Client: The target is a blue copper protein-like protein from Caryophyllales: MNKKLSTIAISYITILIYLGYAQVISSKVYTVGDNHGWGPGNDYSKWAKGKTFYKGDILVFHYAEGYSVDEVDAKRFKKCDSTYSLYSATDGNSSITLKKSGVHYFIGGLFNECSQGMNLTLTVN

The starting nanobody is: QVQLVESGGGLVQPGGSLRLSCAASGFTFSIKVMYWVRQAPGKGPEWLSHMTVETGDTKYTDSVKGRFTISRDNAKNTLYLQMNSLKPDDTAVYYCVATVATGYYIRYWGQGTQVTVSS

Folding the sequences together gives this model.
């Protein structure tokens, strides 16, 4: 009797541990800029403040026609240069999965929108 | 590498029509999106239209909807912009732009073609 009860209790503890891990591993979806969306004239460093990003999290960008979202390296981010990017989209609704830890850089627009605030830096754990 | 060469610009009277061409050459199989952009004197550049090559989906800015039509001849790797009901405000240099994916995304610009709409 005591062996059966001990085995059942260990099984419940193991199941609870696995359920806890499943919850911790869940990906989170962020809408960049929340209701303001992705565009010039916004402050995305303020939007990112207080958020913690992990691998597997998803960024969703909503933007007007004629804009873009590009993921670039640090050098091109400083110049607002979208001529060479790791990712590029213009479809107005873009989802980007954060696949690597470290600093990620995003810029928007084909022209001067990046220098008008259409840019984002964030760190992925 | 992709090269883009625009042609078909010129002088036209208000209400007239022009068709611009953009011939793409090089690694054209990797082109994902093609665009028409213009820049008028003393103004910032303006996105007009683009086409997603895989799906054929097209989008237009409001000021040219119903007057301009983007199309593509896949066999010739040529993008077109049919411009009808032209207005003096359409006077600009028109650029062809392409986004190419070959592991990374690269955006190429043509050198532009002048369109002048004037009596």

Consultant: All structures and binding effects here are computed, not measured.

Client: Numbering each chain sequentially, binder H50 grazes target T90. Binder R107 makes a salt bridge with target D70, hydrogen-bonds to S82, S88 and the T83 backbone, and rests against L110. Gain, loss or no change from H50W with R107S?

Consultant: A large predicted loss, with no reliable pose. Serine probably cannot replace arginine's reach and charge, though the bulky tryptophan may also hurt.

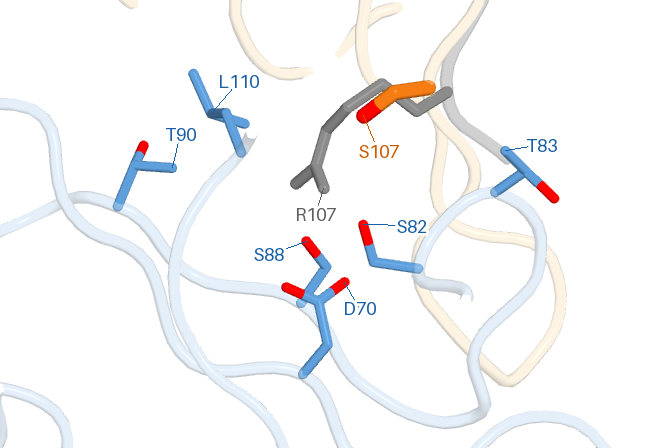
R107S, overlaid on the earlier pose near target D70, S82 and S88, with the old side chain gray, the new orange and the target's residues blue. Throughout, dashed lines are the polar contacts of just the one model drawn; the discussion ignores those that don't recur across predictions.

Client: What would you expect from T99V, Y105F and R107P? Binder T99 brushes target S88, while Y105 pairs backbones with target S85 and lies against L86, Y87 and S88.

Consultant: Expect much weaker binding. No convincing complex emerges. Proline lacks both arginine's charge and a backbone NH, making it the likeliest culprit among the three.

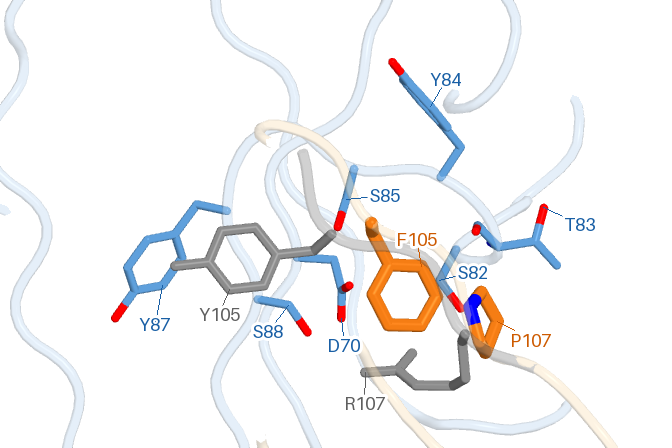
Y105F and R107P, overlaid on the earlier pose near target D70, T83 and Y87.

Client: Does Y105L alone, at that contact with target S85 through S88, tend to improve or spoil binding?

Consultant: It is predicted to spoil it badly, leaving no settled pose. Leucine keeps the backbone groups, so the broad tyrosine side chain seems to matter along this strand.

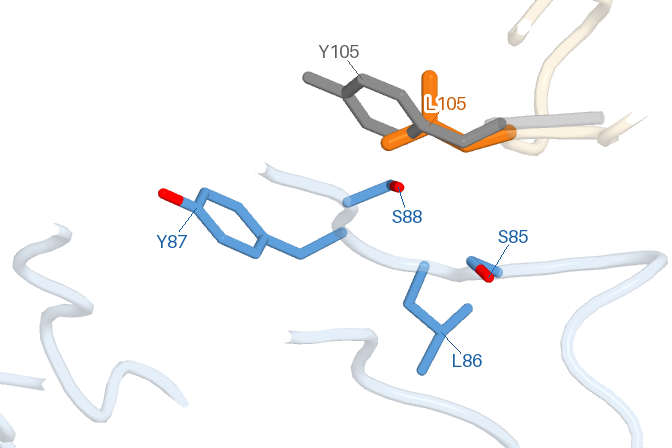
Y105L beside target S85, L86, Y87 and S88.

Client: Binder V33 skims target T90, and I106 leans on target Y84. What are V33D and I106V likely to do?

Consultant: Greatly enhance predicted binding, and this mutant becomes the working design. Binder D33 and H50 now hydrogen-bond to target T90, W47 gains contact with target F111, and V106 still meets Y84. Giving the threonine hydroxyl polar partners plausibly helps, though neither swap is isolated.

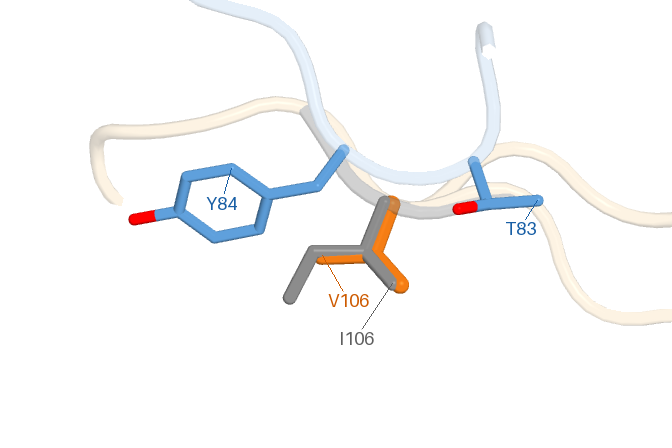
I106V beside target T83 and Y84.

Client: Binder Y104 sits against target Y84 and L86, and R107 still pairs with target D70. Gain, loss or no change from Y104R with R107V?

Consultant: A large computed loss, with no dependable placement. Giving up an aromatic contact and the salt bridge together probably costs too much.

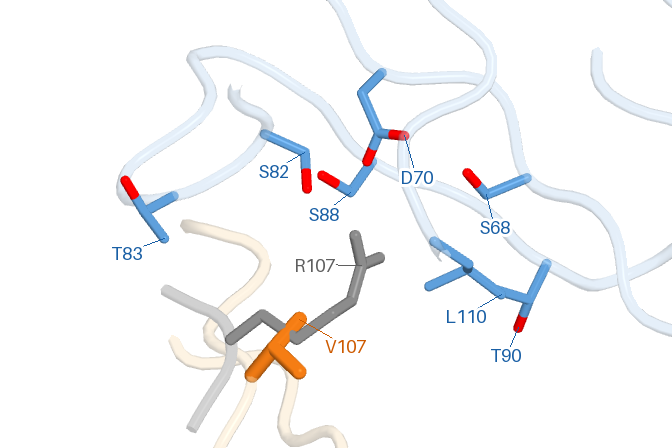
R107V near target D70, S82, S88 and L110.

Client: What would you expect from V106D, where valine touches target Y84?

Consultant: Expect far weaker binding, without a trustworthy pose. A carboxylate is costly to pull out of water and probably suits that aromatic ring poorly.

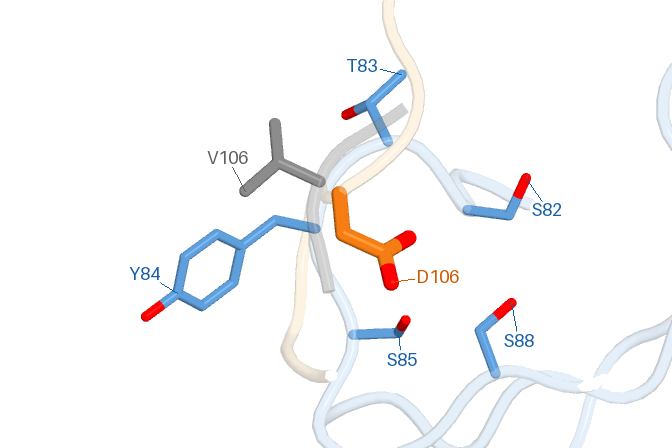
V106D, overlaid on the earlier pose near target T83, Y84 and S85.

Client: Do D33V, T52N and T99I improve or spoil binding? Binder D33 hydrogen-bonds to target T90, T52 has no lasting contact, and T99 grazes target S88.

Consultant: They spoil it badly in the prediction. Binder V33 and H50 lack the bonds to target T90, and R107 trades its bond to target S88 for S68. N52 stays clear, and I99 only brushes target S88 and T90. The lost T90 bonds are a plausible cause.

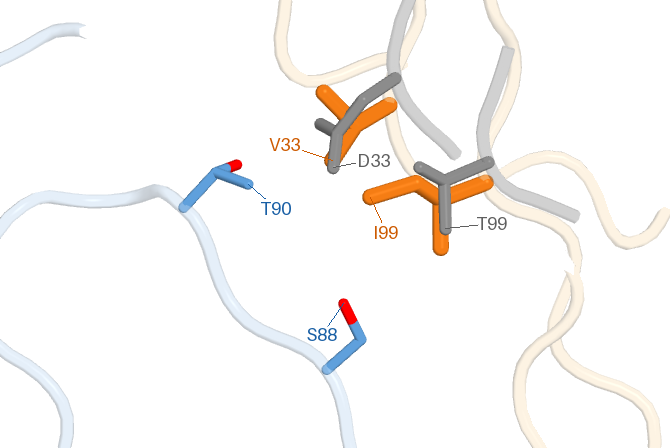
D33V and T99I beside target S88 and T90.

Client: Binder Y35 presses against target T90 and L110. What's Y35Q likely to do?

Consultant: Enhance predicted binding, so it joins the working design. Q35 only skims those residues, and binder W47 loses contact with target F111. The contacts don't explain this gain.

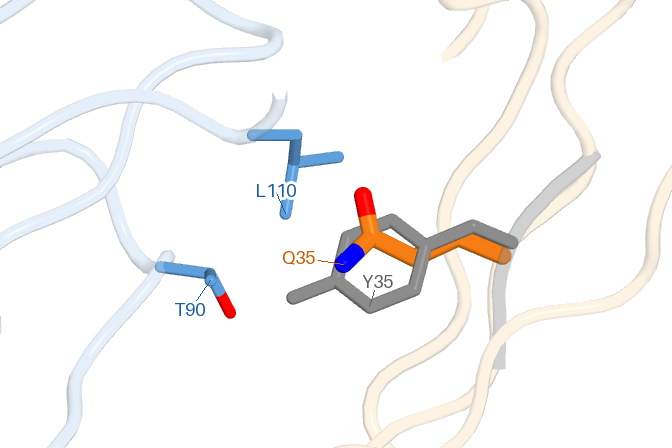
Y35Q beside target T90 and L110.

Client: Gain, loss or no change from T28I, F29Y and A101I? None of the old residues consistently touches the target.

Consultant: A predicted gain, and all three carry forward. The new residues make no lasting contact either, though binder R107 now also rests against target T83. The effect may be indirect, perhaps through loop shape.

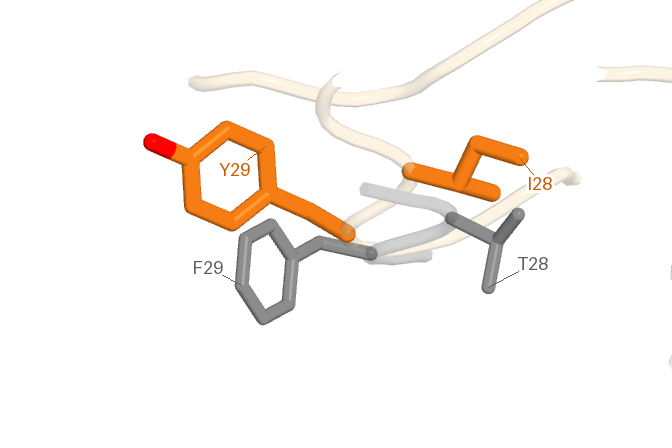
T28I and F29Y, with no target residue close enough to draw.

Client: What would you expect from K32R, Y105H and R107Y? Binder K32 now hydrogen-bonds to target T90, Y105 lines the target's strand, and R107 holds target D70.

Consultant: Expect much weaker binding, with no clear pose. Tyrosine cannot keep the salt bridge and histidine offers a smaller ring, so several losses may combine.

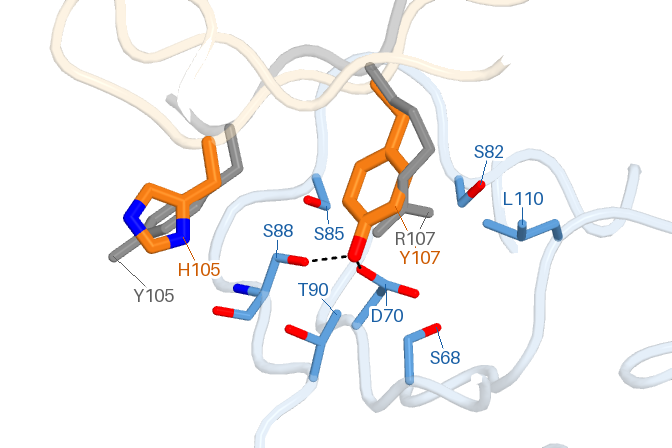
R107Y and Y105H near target D70, S85 and S88.

Client: Do I28T, D33I and V106I improve or spoil things? Binder I28 has no regular partner, D33 bonds to target T90, and V106 meets target Y84.

Consultant: They markedly spoil modelled binding. T28 stays clear and I106 keeps its contact, but I33 only grazes target T90. Binder H50 lets go of T90 too, and K59 loses a bond to the target's D91 backbone. This again suggests that position 33 needs a polar group.

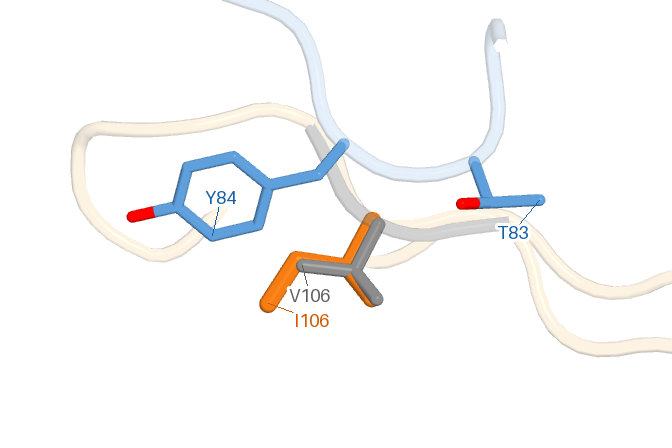
V106I beside target T83 and Y84.

Client: Binder Q35 brushes target L110, and R107 has its network around target D70. What are Q35H and R107K likely to do?

Consultant: Sharply diminish predicted binding. Lysine keeps the salt bridge and much of the network, and binder Y105 adds contact with target S85. However, H35 settles against target T90 while binder H50 loses its hold there. Either crowding at T90 or lysine's more limited hydrogen bonding could be responsible.

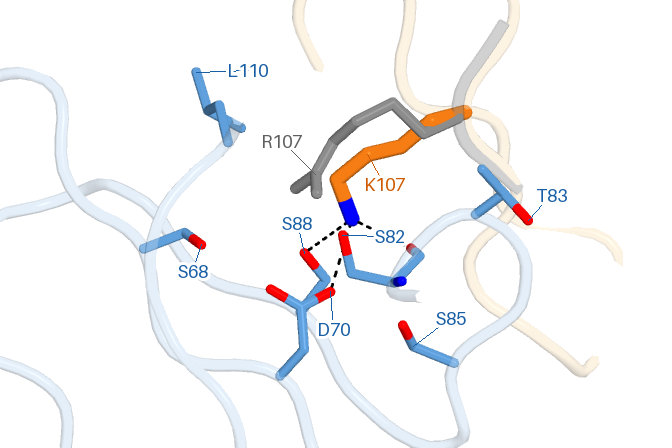
R107K near target D70, S82, T83 and S88.

Client: Gain, loss or no change from Y105P, where tyrosine pairs backbones with target S85 and covers L86 through S88?

Consultant: A large predicted loss, and the mutant has no reliable pose. Proline removes the aromatic ring and probably disrupts the backbone pairing.

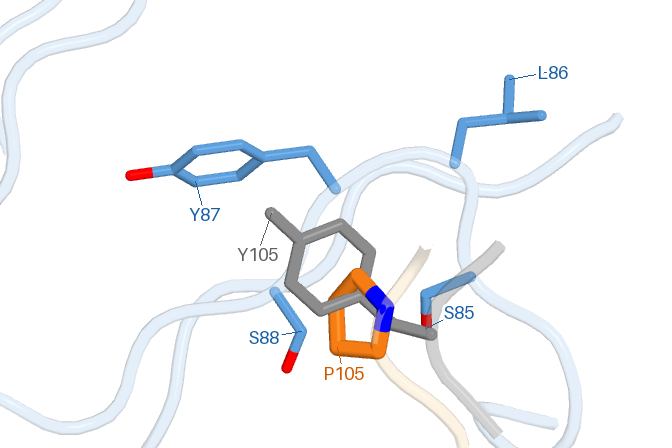
Y105P beside target S85, L86, Y87 and S88.

Client: What would you expect from K32Q, Q35Y and V106Y? The old residues respectively bond to target T90, skim L110 and lean on Y84.

Consultant: Expect far weaker binding. The new tyrosines rest against target L110 and Y84, but binder Q32, D33 and H50 all lack hydrogen bonds to T90. Added bulk apparently cannot make up for that polar cluster.

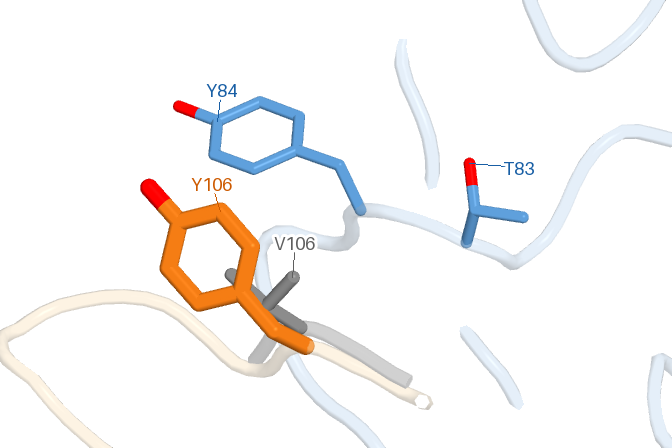
V106Y beside target T83 and Y84.

Client: Do K32R, Y104S and Y105S improve or spoil binding? Binder K32 bonds to target T90, and the tyrosines cover target Y84 and L86 through S88.

Consultant: They are predicted to spoil it badly. R32 bonds to the target's S88 backbone instead, S104 touches and hydrogen-bonds to target Y84, and S105 keeps only its backbone bond to target S85. Binder H50, K59 and R107 also each lose some contact. Serines probably leave too much of the strand uncovered.

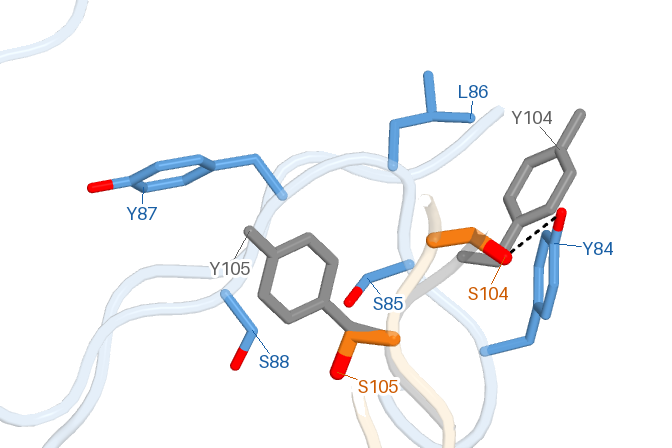
Y105S and Y104S along target Y84 through S88.

Client: Which design comes out best overall?

Consultant: The one carrying T28I, F29Y, V33D, Y35Q, A101I and I106V, predicted with a confident interface to bind far better than the start: QVQLVESGGGLVQPGGSLRLSCAASGFIYSIKDMQWVRQAPGKGPEWLSHMTVETGDTKYTDSVKGRFTISRDNAKNTLYLQMNSLKPDDTAVYYCVATVITGYYVRYWGQGTQVTVSS

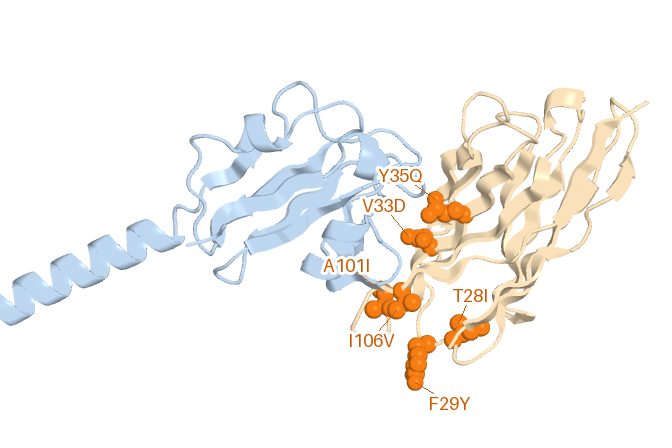
The whole final complex, with the target pale blue, the binder pale orange and the side chains that differ from the start as orange spheres.

Client: What does this target want from a binder?

Consultant: The predictions favor a CDR3 that pairs backbones with target T83 and S85. It carries tyrosines at 104 and 105 to cover the strand, a compact nonpolar residue at 106 against target Y84, and arginine at 107 to reach target D70 and the nearby serines.

Around target T90, they favor hydrogen bonds from binder K32, D33 and H50, with glutamine rather than tyrosine at 35. In the framework, V37, P45, W47 and W109 surround target F111, and K59 meets target E65 and D91, though no swap probes these positions.

They argue against leucine or proline at 105 and aspartate at 106. Replacing R107 or putting a nonpolar residue at 33 also looks unfavorable, although that evidence comes from combined swaps.